User: The target is a DUF7668 domain-containing protein from Pseudoalteromonas.

Target sequence: MDAIKDIENEHPIASHWRPIIKRAVDAFSQNDFGLSTPIENIKPIPVDIALANKSYVSDYGEVLISLPEDTWETSCARWMGDYWQIIVDLFTENEGRSDLVLNGRVMVKNGNISLEIGLIYVP

Starting antibody Fv, with VH and VL each numbered sequentially: VH: EVQLQQSGPGLVKPSQTLSLTCAISGDSVSNTYVAWNWIRQSPSRGLEWLGRTFYRTKWFNDYAVSVKSRITINPDTSKNQFSLQLNSVTPEDTAVYYCARAGSEKERRLSGSALDVWGQGTMVTVSS VL: QAVVTQPASVSGSPGQSITISCTGTSSTVGGFRNVSWYQQHPGKAPKLIIYEDSRRPSGISYRFSGSKSGNTASLTISGLQAEDEANYYCSSLAFMWSFGGGTKVTVL

Backbone model:
Amino acid sequence: MDAIKDIENEHPIASHWRPIIKRAVDAFSQNDFGLSTPIENIKPIPVDIALANKSYVSDYGEVLISLPEDTWETSCARWMGDYWQIIVDLFTENEGRSDLVLNGRVMVKNGNISLEIGLIYVP
Amino acid sequence: EVQLQQSGPGLVKPSQTLSLTCAISGDSVSNTYVAWNWIRQSPSRGLEWLGRTFYRTKWFNDYAVSVKSRITINPDTSKNQFSLQLNSVTPEDTAVYYCARAGSEKERRLSGSALDVWGQGTMVTVSS
Amino acid sequence: QAVVTQPASVSGSPGQSITISCTGTSSTVGGFRNVSWYQQHPGKAPKLIIYEDSRRPSGISYRFSGSKSGNTASLTISGLQAEDEANYYCSSLAFMWSFGGGTKVTVL
């Protein structure tokens, strides 16, 4: 699944973005919302976003787990003209599919992917 | 047409609980595409979001950090209403209180949302 | 709550265009199509005039337009009229709403 530049419609998340997103969520599942060890293709997470996400997941009361393949059936991306906005459905230990989403942005410059981590919350 | 009608007392003594109700017509408090918010407005603080209640797979609440220890927002599905309770009030809680619906497009997950319907406002004074 | 900054006041003559800025961060104003603008006349509840950064609800004049670049959103009122004299608030939407301090528009 290639990235689709369609300003009108939402599309599945591009296949080559999925490993990058999974690495971020794996860190979050280990309570590392700030990505203390930098991950290639992921921009540093601002401290205020990291703290907000940690607090929200704590208040939600469940433990994030690694993304299963099922997330790609419902997670989506939309071209915004110069970047893709994404929503990734998150999973928790006791619920499986949860009400939590991860928001983010994907920019591609000269073939290089840059993922910007946004907020985790119940939309 | 969706309308929000507020009710509740306009005068509350310090240390007591502020209680307001917002009645909904033309929509359901359990509508899974919207969220039900309380906002207040004072000359010193401007517009200040207090919190929301909303239904997805279950009921959720989000509260502003500044009031999180004192606030409760509850839906009432039988009356199609939602309420605000703010405990241990001080004169700094004097404000006009609004309820508002945050709506978005049903068919798009990447739609933004906006406070598209507002109640009429309730002036609440906290005074001895 | 995160700070969202607006100028305190803006004025213009009838028929002019004015612009109100709204500046925040990547988690507030810089978010996904999350900026809305509200008009409030004295004694009234706020009224939504722009949502999703630039879209107008039904019944809102084309004279109102919104835009956003980075962490700064703008509301432009063209063809300024006396009825436009009001307070204008920007807000950003996530799970926690952030409001600007409001801008008083005066029509000279």
């Amino acid at each position: 699944m290639d990235a689709i530049k369609d300003i009108e419609n939402e599309h599945p998340i591009a296949s080559h973005w999925r490993p990058i997103i999974k690495r971020a969520v794996d860190a979050f599942s280990q309570n590392d919302f700030g990505l203390s060890t930098p991950i290639e293709n992921i921009k540093p997470i601002p401290v205020d976003i990291a703290l907000a996400n940690k607090s929200y997941v704590s208040d939600y009361g469940e433990v994030l787990i690694s993304l299963p393949e099922d997330t790609w059936e419902t997670s989506c991306a939309r071209w915004m003209g110069d970047y893709w906005q994404i929503i990734v459905d998150l999973f928790t230990e006791n619920e499986g599919r949860s009400d939590l989403v991860l928001n983010g942005r994907v920019m591609v410059k000269n073939g290089n992917i840059s993922l910007e981590i946004g907020l985790i919350y119940v939309p | 047409e969706v309308q929000l009608q507020q009710s509740g007392p306009g005068l509350v003594k310090p240390s007591q609980t502020l209680s307001l109700t917002c009645a909904i017509s033309g929509d359901s408090v359990s509508n899974t595409y919207v969220a039900w918010n309380w906002i207040r407005q004072s000359p010193s603080r401007g517009l200040e979001w207090l919190g929301r209640t909303f239904y997805r797979t279950k009921w959720f609440n989000d509260y502003a950090v500044s009031v999180k220890s004192r606030i409760t927002i509850n839906p009432d599905t039988s009356k199609n209403q939602f309420s605000l309770q703010l405990n241990s009030v001080t004169p700094e809680d004097t404000a006009v209180y609004y309820c508002a619906r945050a709506g978005s497009e049903k068919e798009r997950r990447l739609s933004g949302s906006a406070l598209d319907v507002w109640g009429q406002g309730t002036m609440v004074t906290v005074s001895s | 709550q995160a700070v969202v900054t607006q100028p305190a006041s803006v004025s213009g003559s009838p028929g002019q265009s004015i612009t109100i800025s709204c500046t925040g961060t990547s988690s507030t104003v810089g978010g996904f199509r999350n900026v809305s603008w509200y008009q409030q006349h004295p004694g009234k509840a706020p009224k939504l005039i722009i949502y999703e950064d630039s879209r107008r609800p039904s019944g809102i004049s084309y004279r109102f337009s919104g835009s956003k670049s980075g962490n700064t959103a703008s509301l432009t009122i063209s063809g300024l009229q006396a009825e436009d004299e009001a307070n204008y608030y920007c807000s950003s939407l996530a799970f926690m709403w952030s409001f600007g301090g409001g801008t008083k528009v005066t029509v000279l």

Model: All structures here, and all verdicts on whether binding rises, falls or holds, are computed rather than measured.

User: The first candidate is VH L110F/VL T28D. VH Leu110, in CDR-H3, lies against target Glu10, Cys76, Ala77, Arg78, Gln85 and Ile87, while VL Thr28 makes no lasting contact. Is the predicted effect on affinity positive, negative or null?

Model: Positive, so both replacements enter the running best. VH Phe110 keeps leucine's contacts, including a backbone hydrogen bond to target Glu10, and adds target Ile86. VL Asp28 stays off the target. The ring probably fills this site better, though neither replacement is tested alone.

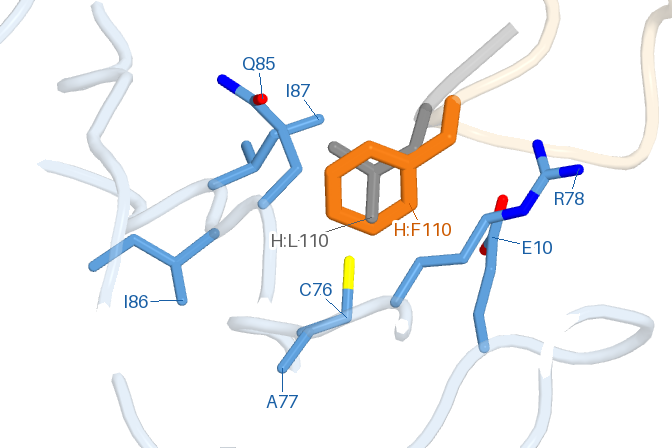
VH L110F beside target Glu10, Cys76, Ile86 and Ile87, with the old side chain gray, the new one orange and target residues blue. Only one of the repeated predictions is pictured each time, with dashes for its possible hydrogen bonds; the discussion ignores those that don't recur across predictions.

User: VL Gly30, in CDR-L1, has no stable contact. Were the binder to carry VL G30W, how would it fare?

Model: Likely on par with the running best, which stays. The tryptophan reaches target Ile49 and Gly118, but covering that patch seems to add little.

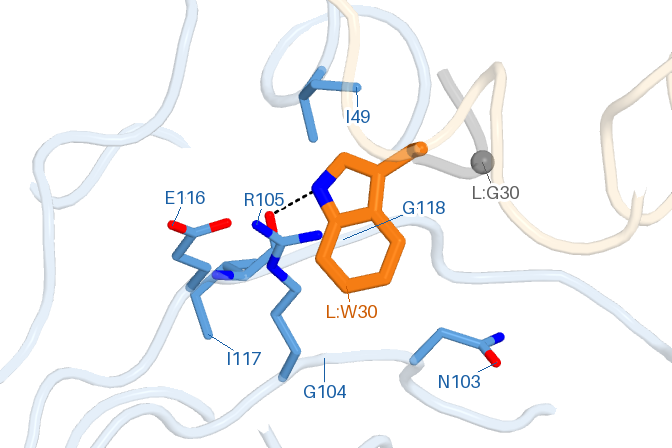
VL G30W with target Ile49, Arg105 and Gly118.

User: VH Arg109 forms a salt bridge with target Asp89, hydrogen-bonds to target Glu10 and the Thr74 backbone, and rests on Cys76 and Ile87. Does VH R109I improve predicted affinity?

Model: No, predicted affinity is poorer. The pose shifts, and isoleucine keeps nonpolar contact but loses target Asp89 and Thr74. VH Arg108 picks up both, while VH Phe110 loses target Glu10. A neighboring arginine apparently cannot stand in without disturbing the loop.

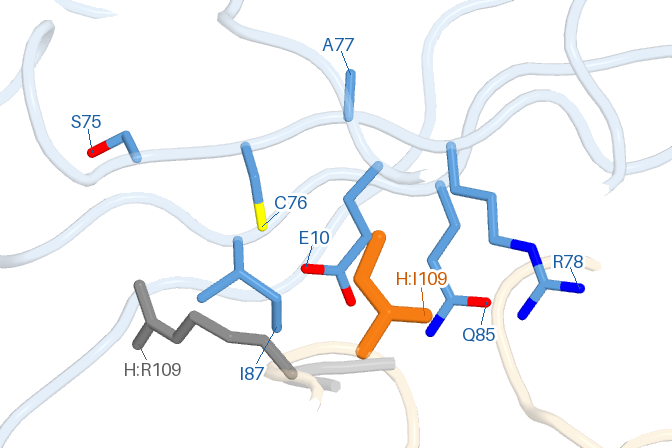
VH R109I with target Glu10, Cys76, Arg78 and Ile87.

User: VH Phe60, in CDR-H2, sits against target Tyr60, Asp99 and Val122, and VL Arg33 against target Gln85. Describe the change in predicted affinity from VH F60P/VL R33I.

Model: It falls sharply. Neither new residue keeps a stable contact. Proline removes the aromatic ring and constrains the backbone, a plausible cause, although the two replacements are not separated.

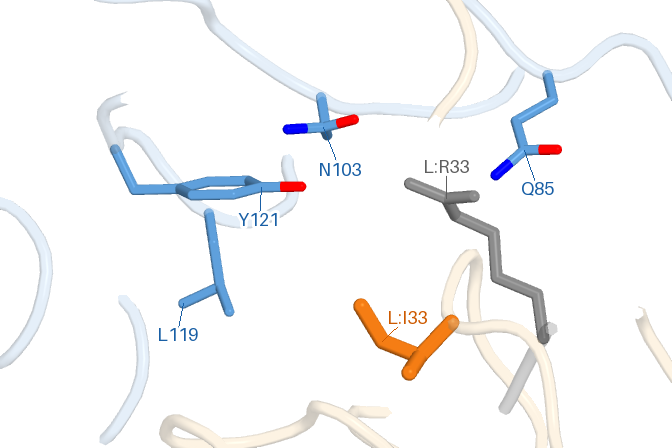
VL R33I with target Gln85, Asn103 and Tyr121.

User: VH Arg56, in CDR-H2, hydrogen-bonds to the backbone of target Pro123. Would you expect VH R56Y to help engagement?

Model: No, it should hinder engagement greatly. Tyrosine lies on target Val122 and Pro123 without that bond, the pose moves, and VH Arg109 and Phe110 both lose their backbone bonds to target Glu10. Pro123 ends the modelled target chain, so its terminal carboxylate may favor a positive partner.

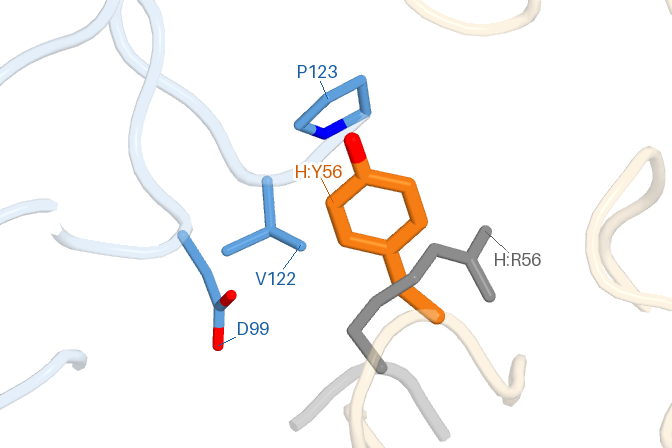
VH R56Y with target Asp99, Val122 and Pro123.

User: Evaluate VH F60R/R109Y, which replaces the ring on target Tyr60, Asp99 and Val122 and the arginine paired with target Asp89.

Model: It probably underperforms the running best. VH Arg60 keeps the packing and adds salt bridges to target Glu95 and Asp99. VH Tyr109 hydrogen-bonds to target Asp89, but the pose shifts and the bonds to target Glu10 and Thr74 disappear. The losses in CDR-H3, including its salt bridge, may outweigh the new charge pairs.

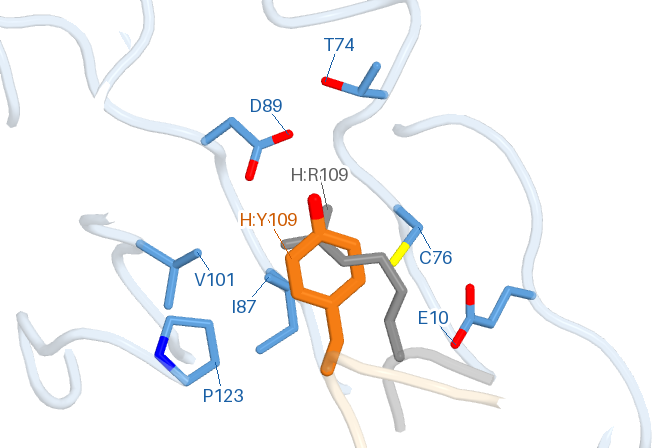
VH R109Y with target Glu10, Thr74, Ile87 and Asp89.

User: VH Phe54 rests on target Val122, and VL Ser27 has no regular partner. Is the predicted effect of VH F54L/VL S27K positive, negative or null?

Model: Null, so neither is kept. VH Leu54 only grazes target Val122 and Pro123, and VL Lys27 finds no partner. A smaller hydrophobic side chain seems tolerable at VH 54.

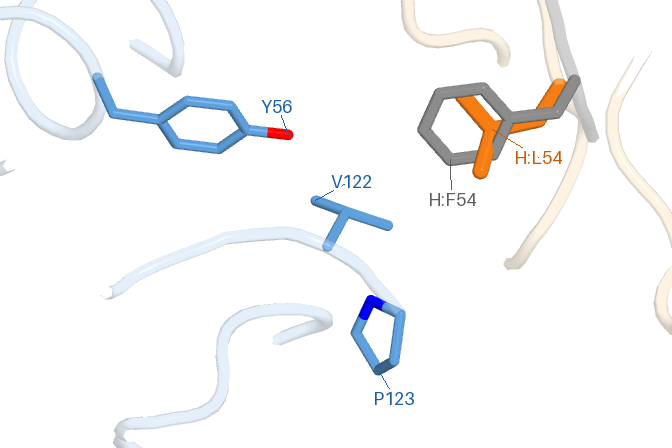
VH F54L with target Tyr56, Val122 and Pro123.

User: How would the binder fare with VH F60M/R109H, again changing the residues that face target Asp99 and Asp89, respectively?

Model: Likely worse than the running best. Methionine preserves phenylalanine's contacts. Histidine still touches target Cys76 and Ile87, but offers Asp89 only a hydrogen bond, and the shifted pose lacks the bonds to target Glu10 and Thr74. Losing arginine's reach and charge is a likely explanation, though methionine may contribute.

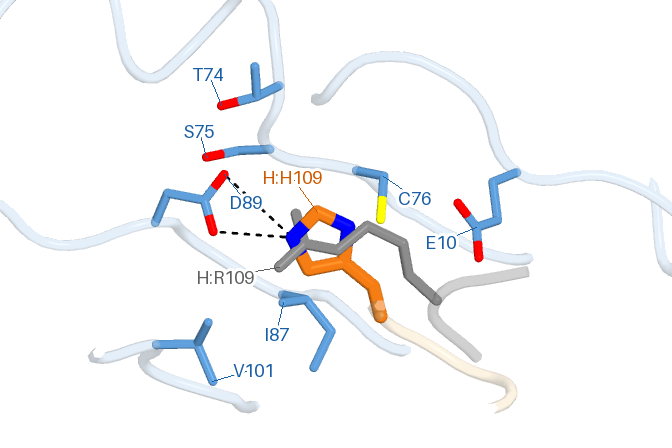
VH R109H with target Thr74, Cys76, Ile87 and Asp89.

User: Does VH F60Y, adding a hydroxyl to the ring against target Tyr60, Asp99 and Val122, give better predicted affinity?

Model: No, about equal, and phenylalanine stays. The tyrosine retains the packing and hydrogen-bonds to target Asp99. That bond may only repay the cost of taking the hydroxyl out of water.

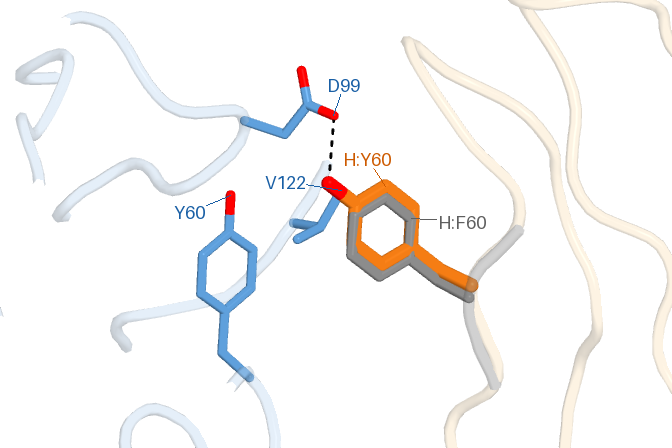
VH F60Y with target Tyr60, Asp99 and Val122.

User: VL Ser27 makes no lasting contact. What happens to predicted affinity with VL S27Y?

Model: It holds steady, so serine remains. Tyrosine meets target Pro46, Ile49 and Glu116, and hydrogen-bonds to Glu116 and the Ile117 backbone. As with tryptophan at VL 30, extra contact in this area brings no evident benefit.

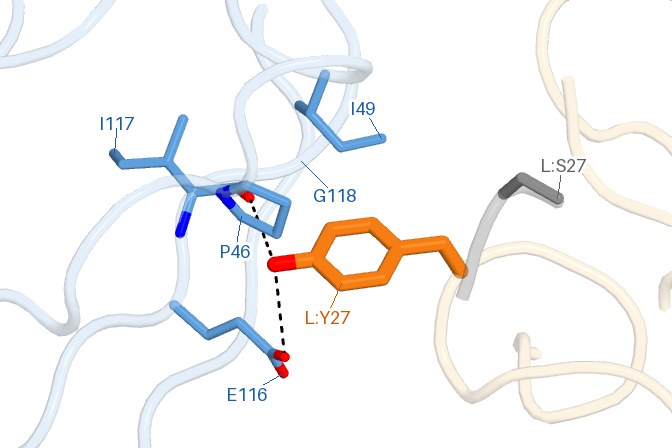
VL S27Y with target Pro46, Ile49, Glu116 and Ile117, the old binder overlaid on the new pose.

User: VL Phe32 just brushes target Arg105. Would you expect VL F32L to help?

Model: No, predicted engagement seems unaffected, and the running best stands. Leucine brushes the same residue, suggesting that the ring contributes little.

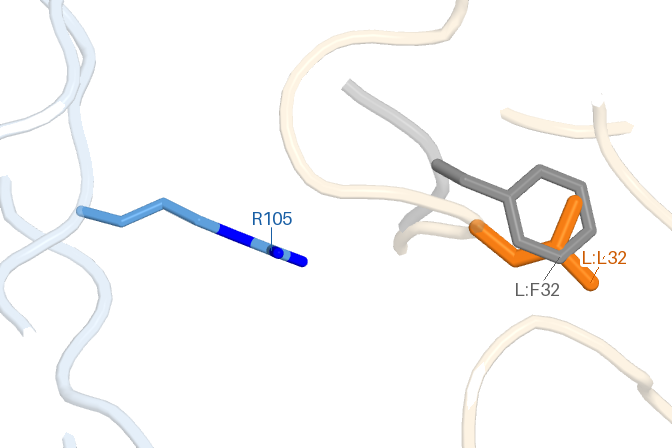
VL F32L with target Arg105.

User: Evaluate VH F60D, which puts an acid where phenylalanine meets target Tyr60, Asp99 and Val122.

Model: It probably underperforms the running best. Aspartate keeps only a faint contact with target Tyr60. It is likely too short to fill the site, and its charge is a poor match for target Asp99.

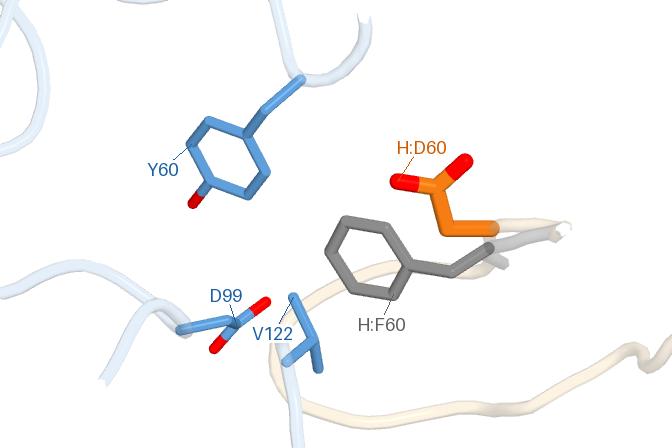
VH F60D with target Tyr60, Asp99 and Val122.

User: VH Phe54 touches target Val122, while VH Phe110 occupies the site around target Glu10, Cys76 and Ile87. Is the predicted effect of VH F54N/F110W positive, negative or null?

Model: Strongly negative. VH Asn54 trades its packing for a hydrogen bond to the target Pro123 backbone. VH Trp110 bonds to target Glu10 but loses Ala77, and in the shifted pose both CDR-H3 backbone bonds to Glu10 vanish. Tryptophan may be too bulky, asparagine too polar, or both.

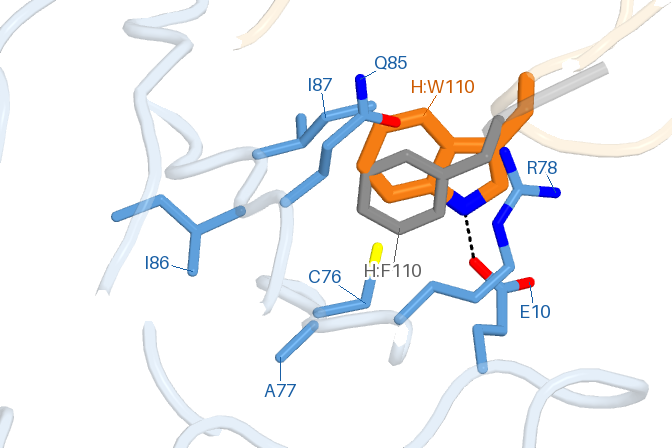
VH F110W with target Glu10, Ala77, Arg78 and Ile87.

User: Were VH F60H to replace the phenyl ring on target Tyr60, Asp99 and Val122, how would the binder fare?

Model: Likely better, and this becomes the running best. Histidine keeps the packing and hydrogen-bonds to target Asp99, while VH Lys58 settles against target Tyr60. Tyrosine also bonds to Asp99 without a gain, so the bond alone is not the explanation. The smaller ring may combine bonding and packing with better geometry.

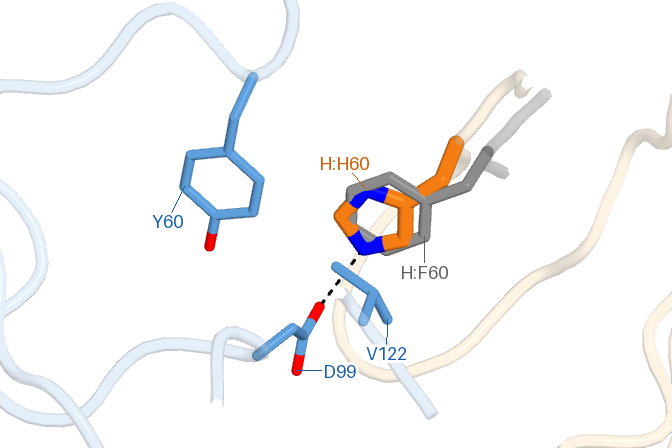
VH F60H with target Tyr60, Asp99 and Val122.

User: VL Val29 now grazes target Leu119, and VL Arg33 grazes target Gln85 and Asn103. Does VL V29L/R33L improve predicted affinity?

Model: No, it is about equal, and neither is kept. VL Leu29 has no stable contact, and VL Leu33 only skims target Gln85. VL Ser27 gains a hydrogen bond to target Asp48, apparently of little value.

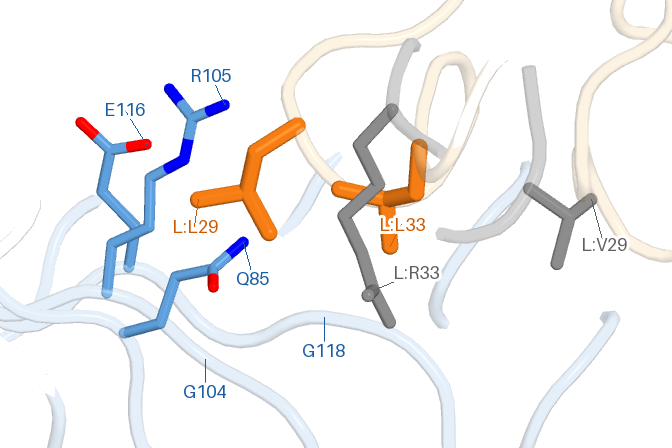
VL V29L/R33L with target Gln85, Arg105 and Gly118, the old binder overlaid on the new pose.

User: Describe the change in predicted affinity from VL R33T, replacing the arginine that lightly touches target Gln85 and Asn103.

Model: It holds steady, leaving the running best unchanged. Threonine makes no lasting contact, which suggests those light touches are dispensable.

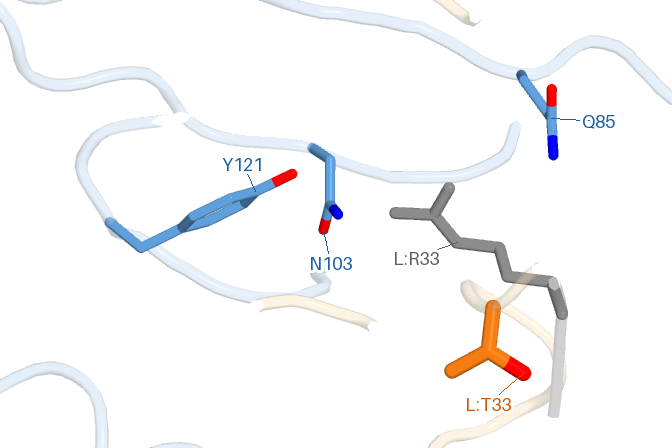
VL R33T with target Gln85, Asn103 and Tyr121.

User: Would you expect VL R33L/M96I to help? It changes that same arginine and a CDR-L3 methionine with no regular target partner.

Model: No, predicted engagement seems unaffected, so the pair is not adopted. Neither new residue holds a contact, probably leaving little to gain or lose.

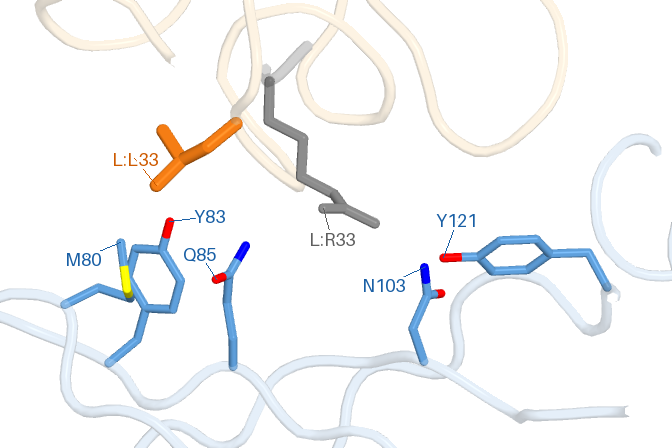
VL R33L with target Met80, Gln85 and Asn103.

User: Which design is best overall?

Model: The one carrying VH F60H/L110F and VL T28D. It is predicted to bind better than the start, with a confidently modelled interface.

Its sequence: VH: EVQLQQSGPGLVKPSQTLSLTCAISGDSVSNTYVAWNWIRQSPSRGLEWLGRTFYRTKWHNDYAVSVKSRITINPDTSKNQFSLQLNSVTPEDTAVYYCARAGSEKERRFSGSALDVWGQGTMVTVSS VL: QAVVTQPASVSGSPGQSITISCTGTSSDVGGFRNVSWYQQHPGKAPKLIIYEDSRRPSGISYRFSGSKSGNTASLTISGLQAEDEANYYCSSLAFMWSFGGGTKVTVL

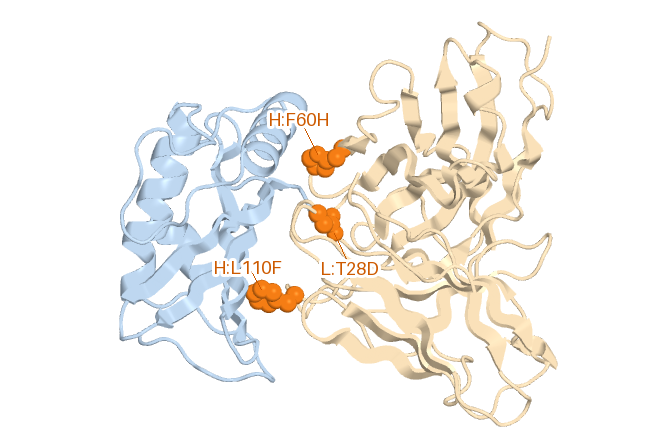
The whole final complex, with the target pale blue, the binder pale orange and the side chains of VH F60H/L110F and VL T28D as orange spheres.

User: What does this target want from a binder?

Model: The predictions favor an interface carried mainly by two VH loops. In CDR-H3, they favor arginine at 109 to reach target Asp89 and Thr74, and phenylalanine at 110 against the target strands bearing Cys76 and Ile87, with both backbones bonded to target Glu10.

In CDR-H2, they favor arginine at 56 for target Pro123 and histidine at 60, a compact ring that lies on target Tyr60 and Val122 while bonding to Asp99. A hydrophobic residue at VH 54 seems the safer choice beside target Val122.

They disfavor isoleucine at VH 109, tyrosine at VH 56 and aspartate at VH 60. Other replacements of VH Arg109, proline at VH 60 and tryptophan at VH 110 also look risky, though each appears only in a pair. Candidates that change VL alone leave predicted affinity about level, even when they add contacts.